User: A tryptophan on one helix of my target, a bacterial SDR family oxidoreductase, has nanobody residues clustered around it. Both chains are numbered sequentially, without antibody numbering.

Target: MCTYVHSGPSSEENGCDSGRDYRLTKGLATELAEYGVRVNAVAPGIIETPLTAPITGNPEWNRAYAERTALGRWAHADEMAGPIVFLASDASSYLTATVIHVDAGWTAIDGRYRPPVA

Starting nanobody: QVQLVESGGGSVQAGGSLRLSCAASGSLSSLHWLAWFRQAPGKGREGVAVIHNGPLLFDAVKGRFTISQDNAKNTLYLQMNSLKPEDTAMYYCAADDSPEPHLYHVFGIGYDYWGQGTQVTVSS

The two are predicted to dock like this:
């Protein structure tokens, strides 16, 4: 868990997005392994979609979010297809109980995004 | 623990102006997300304006509304000009102290602090 961003202390929402989602994935993977079922998760970063258009349509906000990633850009939605197909295929036969971050290094960046200062 | 109290709502004719205020019980400068959301009857809650380092105005209000803050008075403002009947809604002030640029905050999810809302009614 040292490798992912802490989502905050809320047990109702933010806990599910960080600690509890990870625990649910591990719990289901453990319970279903005896049936030959693998359970993994994909954690996407920032993706260009109609839903995110309010952000990408503002040049300053678009740049600020892109710069928060190591790759310096937003993902296209179809860039999630490869990781998902990999996890669904026999190429990932020894993977279970893990969360794969497809986020252009979002969780690895320390200090690149700076909060507002007074 | 921060408390947010909205004021300044009311009724106005189309083309008019209103200024909403959101008074915070704590230091506004320590809150990294400040925002206004609105909800019309029978519709979902939608974003109006967000501040996280800089302002973001949603398309429906861009060019007509301005979001700003006064840290000395611990107050968040929404200046609403050229009001339209479509702007009729309950307006909510929201804030969060996470420094991270969470996408869900832009859309009103995950804010720790909310006001109770102030009604804005725009008649044609």
């Amino acid at each position: 868990m040292c490798t992912y961003v802490h989502s905050g202390p809320s047990s109702e929402e933010n806990g599910c997005d960080s600690g509890r989602d990870y625990r649910l994935t591990k719990g289901l993977a453990t319970e279903l392994a005896e049936y030959g079922v693998r359970v993994n998760a994909v954690a996407p970063g920032i993706i260009e979609t109609p839903l995110t258009a309010p952000i990408t349509g503002n040049p300053e906000w678009n740049r600020a979010y892109a710069e928060r990633t190591a790759l310096g850009r937003w993902a296209h939605a179809d860039e999630m297809a490869g990781p998902i197909v990999f996890l669904a295929s026999d190429a990932s036969s020894y993977l279970t109980a893990t969360v794969i971050h497809v986020d252009a290094g979002w969780t690895a960046i320390d200090g690149r995004y700076r909060p507002p200062v007074a | 623990q921060v408390q947010l109290v909205e004021s300044g709502g009311g009724s106005v004719q189309a083309g008019g102006s209103l200024r909403l205020s959101c008074a915070a019980s704590g230091s506004l400068s320590s809150l990294h997300w400040l925002a206004w959301f609105r909800q019309a009857p029978g519709k979902g809650r939608e974003g109006v304006a967000v501040i996280h380092n800089g302002p973001l105005l949603f398309d429906a209000v861009k060019g007509r509304f301005t979001i700003s803050q006064d840290n000395a008075k611990n107050t968040l403002y929404l200046q609403m000009n050229s009001l339209k009947p479509e702007d009729t809604a309950m307006y909510y002030c929201a804030a969060d102290d996470s420094p991270e640029p969470h996408l869900y905050h832009v859309f009103g999810i995950g804010y720790d602090y909310w006001g109770q809302g102030t009604q804005v009614t725009v008649s044609s």

How do they meet?

Reply: All structures and changes in binding here are computed, not measured. That tryptophan is the target's Trp61, touched by the nanobody's Trp33 in CDR1 and Val50, His52 and Leu56 in CDR2. CDR3 reaches the target's Ile55, Tyr65 and Arg68. Each trial is compared with the incumbent, the best design so far.

User: What does Glu100Asp do in CDR3?

Reply: It is predicted to weaken binding. Glu100 forms a salt bridge with the target's Arg68, and the variant has no reliable pose. Aspartate keeps the charge but may lack the reach in this version of the loop.

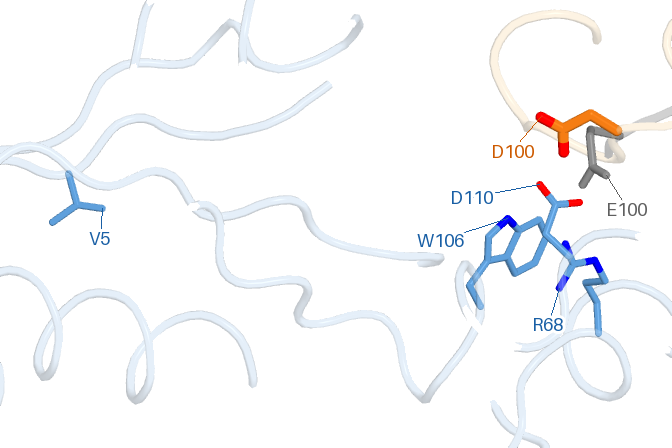
Glu100Asp near the target's Arg68 and Asp110, with the old side chain gray, the new one orange and target residues blue. The close-ups each come from a single predicted structure, whose polar contacts are dashed; the text follows the consensus of the predictions, so the two can differ.

User: And Leu56Tyr in CDR2?

Reply: Predicted binding is reduced. Leu56 rests against the target's Asn58 and Trp61, where a rigid ring may fit poorly, though the variant's placement is too uncertain to tell.

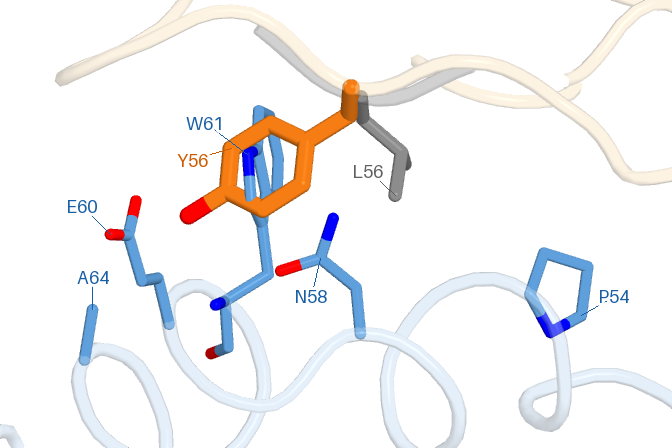
Leu56Tyr laid onto the earlier pose, near the target's Asn58 and Trp61.

User: What about Pro101Leu in CDR3?

Reply: The modelled interaction gets stronger, making this the incumbent. Pro101 touches the target's Tyr65, Arg68, Trp106 and Tyr113, and its backbone hydrogen-bonds to Tyr65. Leucine lies against Ala64 and Tyr65, while the nanobody's His102 takes over the backbone bond. Losing proline's ring may let the loop settle better.

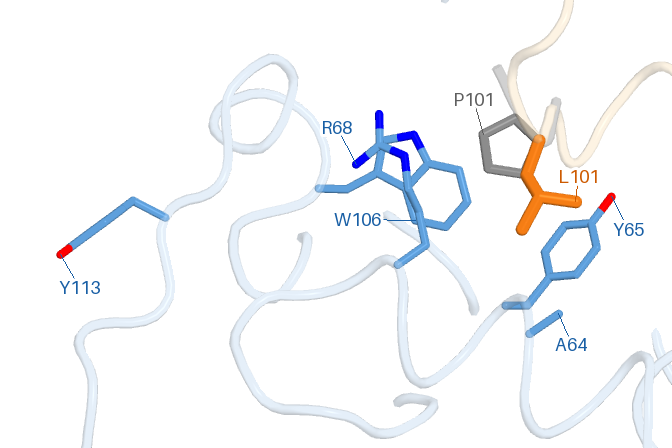
Pro101Leu with the target's Ala64, Tyr65 and Arg68.

User: How does Trp33Leu fare in CDR1?

Reply: It is predicted to be severely damaging. Trp33 lies against the target's Trp61, and without it no dependable pose emerges. Leucine probably cannot replace that broad aromatic surface.

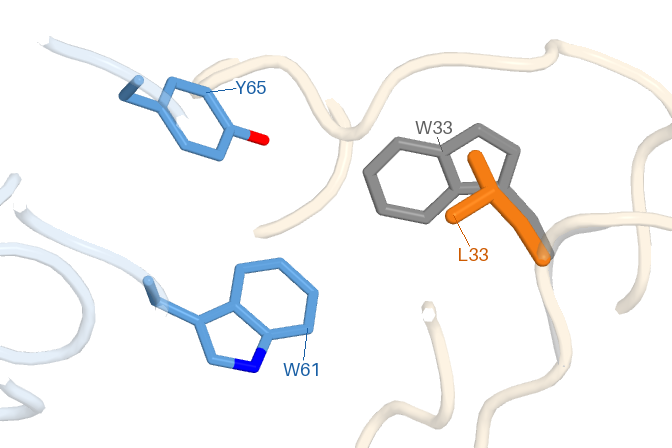
Trp33Leu laid onto the earlier pose, beside the target's Trp61 and Tyr65.

User: And Phe107Gly in CDR3?

Reply: This is predicted to diminish binding. Phe107 covers the target's Ile55, and glycine has no side chain to offer there. The model cannot place the variant with confidence.

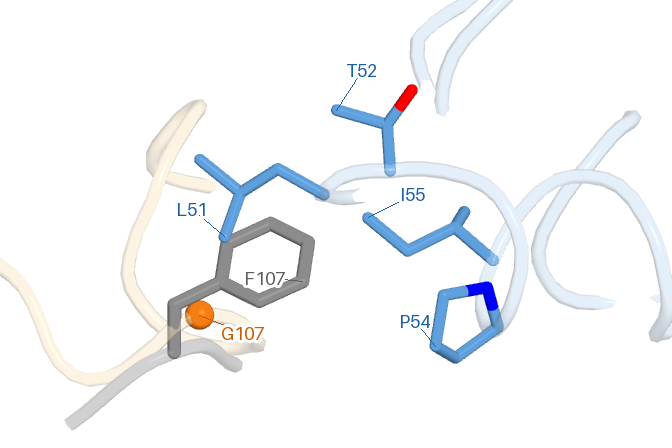
Phe107Gly near the target's Leu51, Pro54 and Ile55.

User: What happens with Leu103Val, also in CDR3?

Reply: Predicted binding is essentially unchanged, so the incumbent stays. Both side chains touch the target's Tyr65, suggesting that a smaller hydrophobic group suffices. The nanobody's Phe107 also picks up the target's Pro54, without evident benefit.

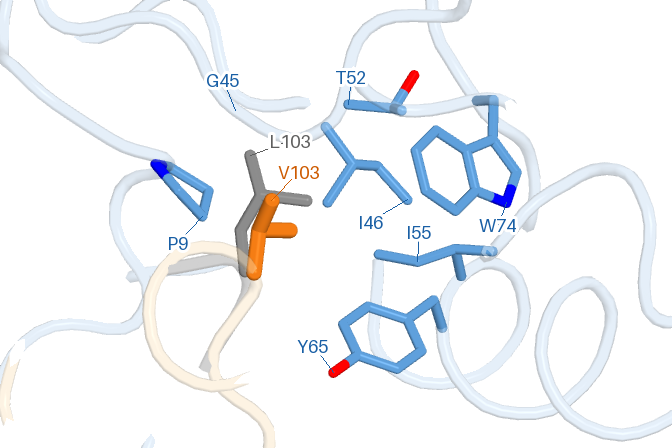
Leu103Val with the target's Ile46, Ile55 and Tyr65.

User: What about Leu56Phe?

Reply: The modelled interaction gets much weaker. In the incumbent, Leu56 nestles among the target's Pro54, Asn58 and Trp61, whereas the variant finds no convincing arrangement. Both phenylalanine and tyrosine fare badly, which points to the ring's shape more than to tyrosine's hydroxyl.

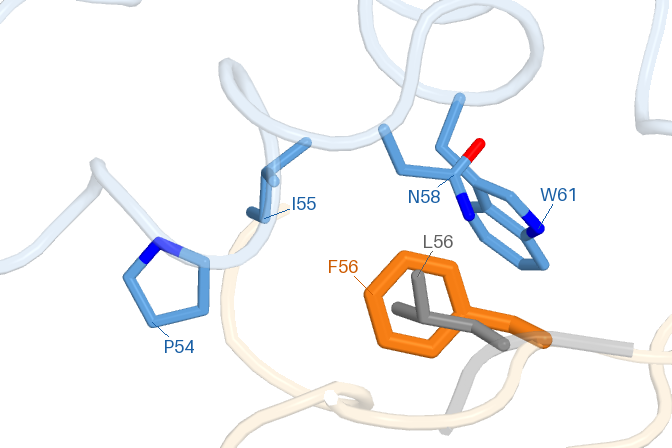
Leu56Phe among the target's Pro54, Asn58 and Trp61.

User: And Phe107His?

Reply: Predicted binding is sharply reduced, and the pose is left unresolved. Histidine keeps a ring but is more polar, which probably suits the target's Ile55 poorly. The contacts do not explain why it does even worse than glycine.

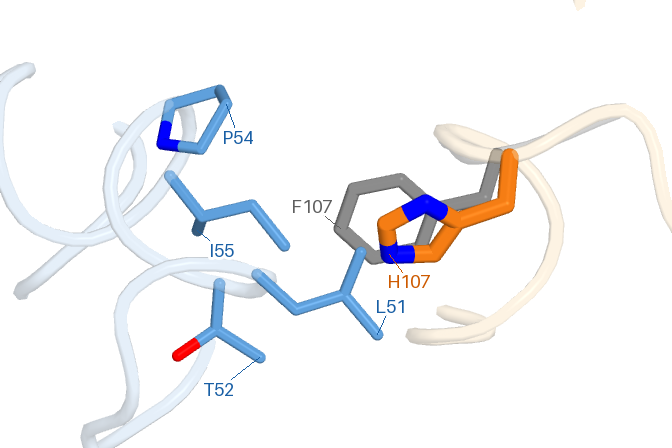
Phe107His laid onto the earlier pose, near the target's Leu51 and Ile55.

User: What does Gly54Ile do in CDR2?

Reply: It is predicted to boost binding and is carried forward. Glycine offers only a backbone hydrogen bond to the target's Trp61, while isoleucine touches Glu60, Trp61, Pro116 and Val117. The pose shifts, bringing the nanobody's His52 and Asn53 against the target's Pro115 and separating Glu100 from the target's Arg68. The added nonpolar contact seems to outweigh the lost salt bridge.

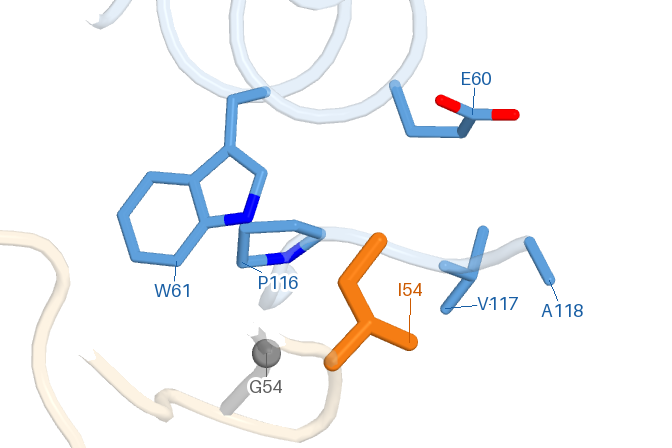
Gly54Ile with the target's Glu60, Trp61, Pro116 and Val117.

User: How about Phe58Gly in CDR2?

Reply: It is predicted to weaken binding greatly, leaving no trustworthy pose. Phe58 sits against the target's Pro54, and aromatic rings pair well with proline. Glycine removes that surface and may also loosen the backbone.

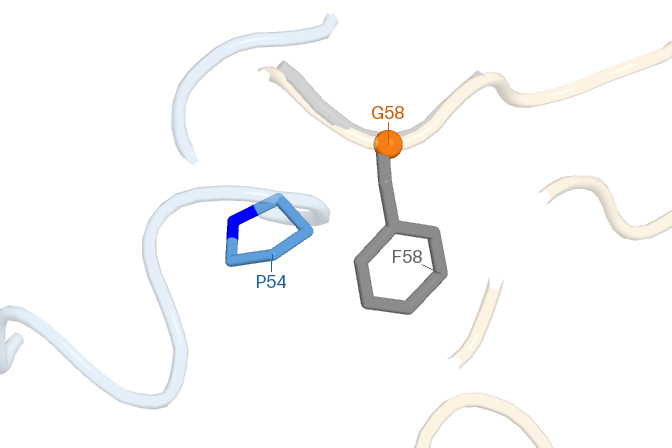
Phe58Gly laid onto the earlier pose, beside the target's Pro54.

User: What about Leu56Val/Glu100Gln/Leu103Arg together?

Reply: The modelled interaction gets weaker. Val56 keeps the target's Asn58 and Trp61 but trades Pro54 for Ile55. Gln100 still touches the target's Tyr113 and removes a like-charge encounter with Asp110. Arg103 leaves the target's Ile46 and Tyr65 for a salt bridge with its Asp103 and a hydrogen bond to the Pro44 backbone. Meanwhile the nanobody's Phe107 loses the target's Pro54 and Ile55. The polar gains may not repay the lost packing, but no single edit can be blamed.

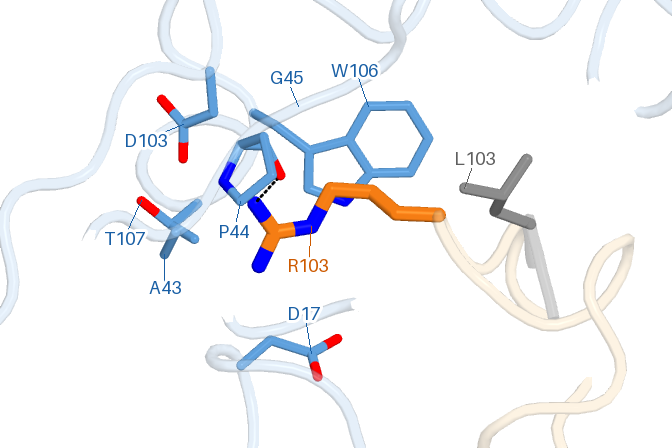
Leu103Arg with the target's Pro44, Gly45, Asp103 and Trp106.

User: And Asn53Arg/Ile54Gly/Ile109Leu?

Reply: The combination is predicted to be damaging. In CDR2, Asn53 touches the target's Pro115 and hydrogen-bonds to the Pro116 backbone, while arginine holds no lasting contact. Gly54 gives up isoleucine's packing and makes just a backbone bond to the target's Trp61. Position 109 in CDR3 has no consistent partner either way. New CDR3 contacts with the target's Glu12 apparently fail to compensate. Reversing Gly54Ile is a plausible cause, though it is not isolated here.

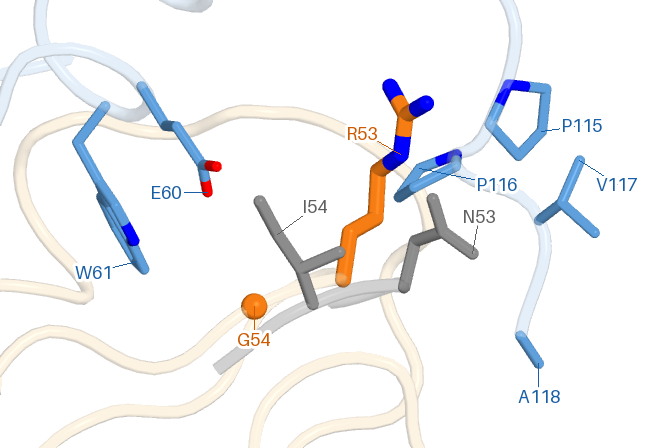
Ile54Gly and Asn53Arg near the target's Trp61, Pro115, Pro116 and Val117.

User: What does Leu101Ala do?

Reply: Predicted binding is greatly reduced. Leu101 now spans the target's Ala64, Tyr65 and Arg68, whereas alanine keeps Tyr65 and touches Tyr113. Leucine's advantage therefore seems to involve filling this space, beyond simply replacing proline.

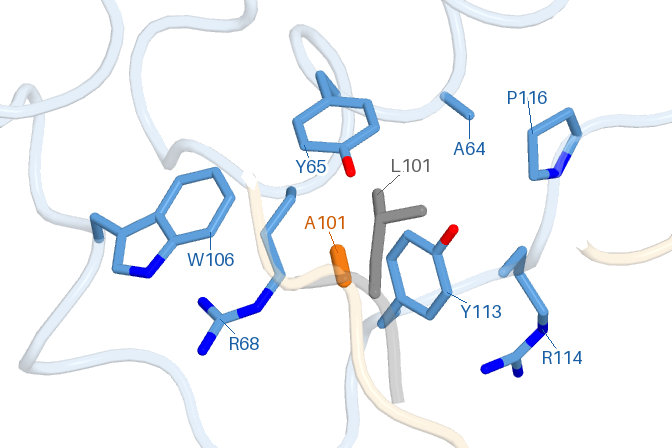
Leu101Ala with the target's Ala64, Tyr65, Arg68 and Tyr113.

User: And Phe107Met?

Reply: It is predicted to be tolerated, with no real gain, and the incumbent stays. Phe107 covers the target's Leu51, Pro54 and Ile55 in this pose, while methionine meets Leu51 and Thr52. Taken with glycine and histidine, this suggests that nonpolar bulk matters more than a ring.

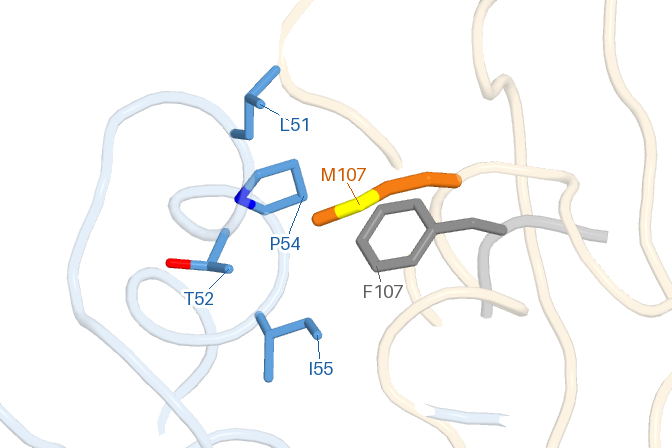
Phe107Met near the target's Leu51, Thr52, Pro54 and Ile55.

User: What about His52Trp/Glu100Asp/Phe107Leu?

Reply: Together they are predicted to strengthen binding and become the incumbent. Trp52 in CDR2 keeps histidine's contacts with the target's Pro115 and Pro116 but leaves Trp61. Asp100 loses glutamate's closeness to the target's Asp110, restores the Arg68 salt bridge and touches Gly111 and Arg112. Leu107 retains only the target's Leu51. The nanobody's His32 and Pro99 also gain the target's Tyr113 and Arg112, respectively. Credit cannot be divided among the edits. Glu100Asp alone is unfavorable in the starting design, so its effect may depend on the surrounding residues and pose.

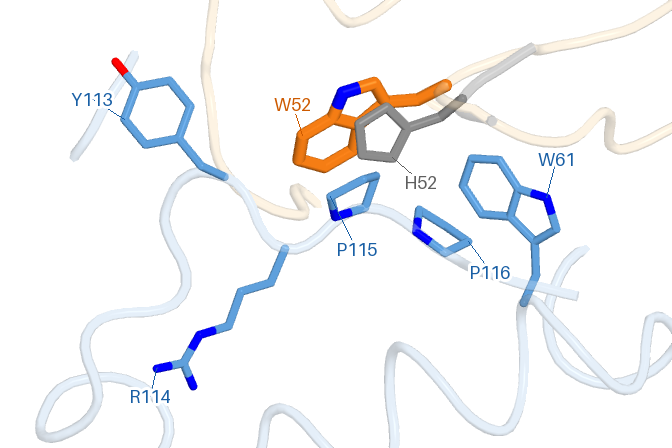
His52Trp with the target's Trp61, Pro115 and Pro116.

User: Which design comes out best overall?

Reply: The one carrying His52Trp/Gly54Ile/Glu100Asp/Pro101Leu/Phe107Leu. Its predicted binding is greatly improved over the start, with moderate confidence in the interface.

Final nanobody: QVQLVESGGGSVQAGGSLRLSCAASGSLSSLHWLAWFRQAPGKGREGVAVIWNIPLLFDAVKGRFTISQDNAKNTLYLQMNSLKPEDTAMYYCAADDSPDLHLYHVLGIGYDYWGQGTQVTVSS

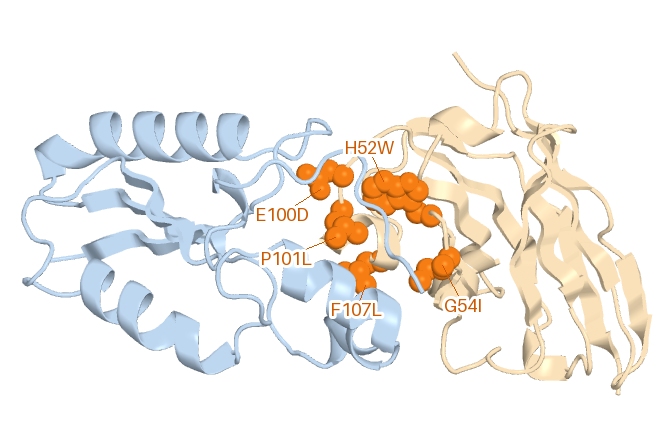
The final complex, with the target pale blue, the nanobody pale orange and side chains that differ from the start as orange spheres.

User: What does this target want from a binder?

Reply: The predictions favor nonpolar cover around its Trp61 and Pro54, supplied by the nanobody's aromatic Trp33 and Phe58 and its branched Ile54 and Leu56. They also favor a leucine-sized side chain at 101 against the target's Ala64, Tyr65 and Arg68, and hydrophobic bulk at 107 near its Leu51. Position 103 accepts leucine or valine. Trp52 and Asn53 against the target's Pro115 and Pro116, and Asp100 beside its Arg68, belong to the best design, but their separate benefits are unproven.

The predictions argue against rings at 56, shrinking 33, 54, 58 or 101, and glycine or histidine at 107. A new salt bridge does not guarantee a predicted gain when nonpolar packing is lost alongside it.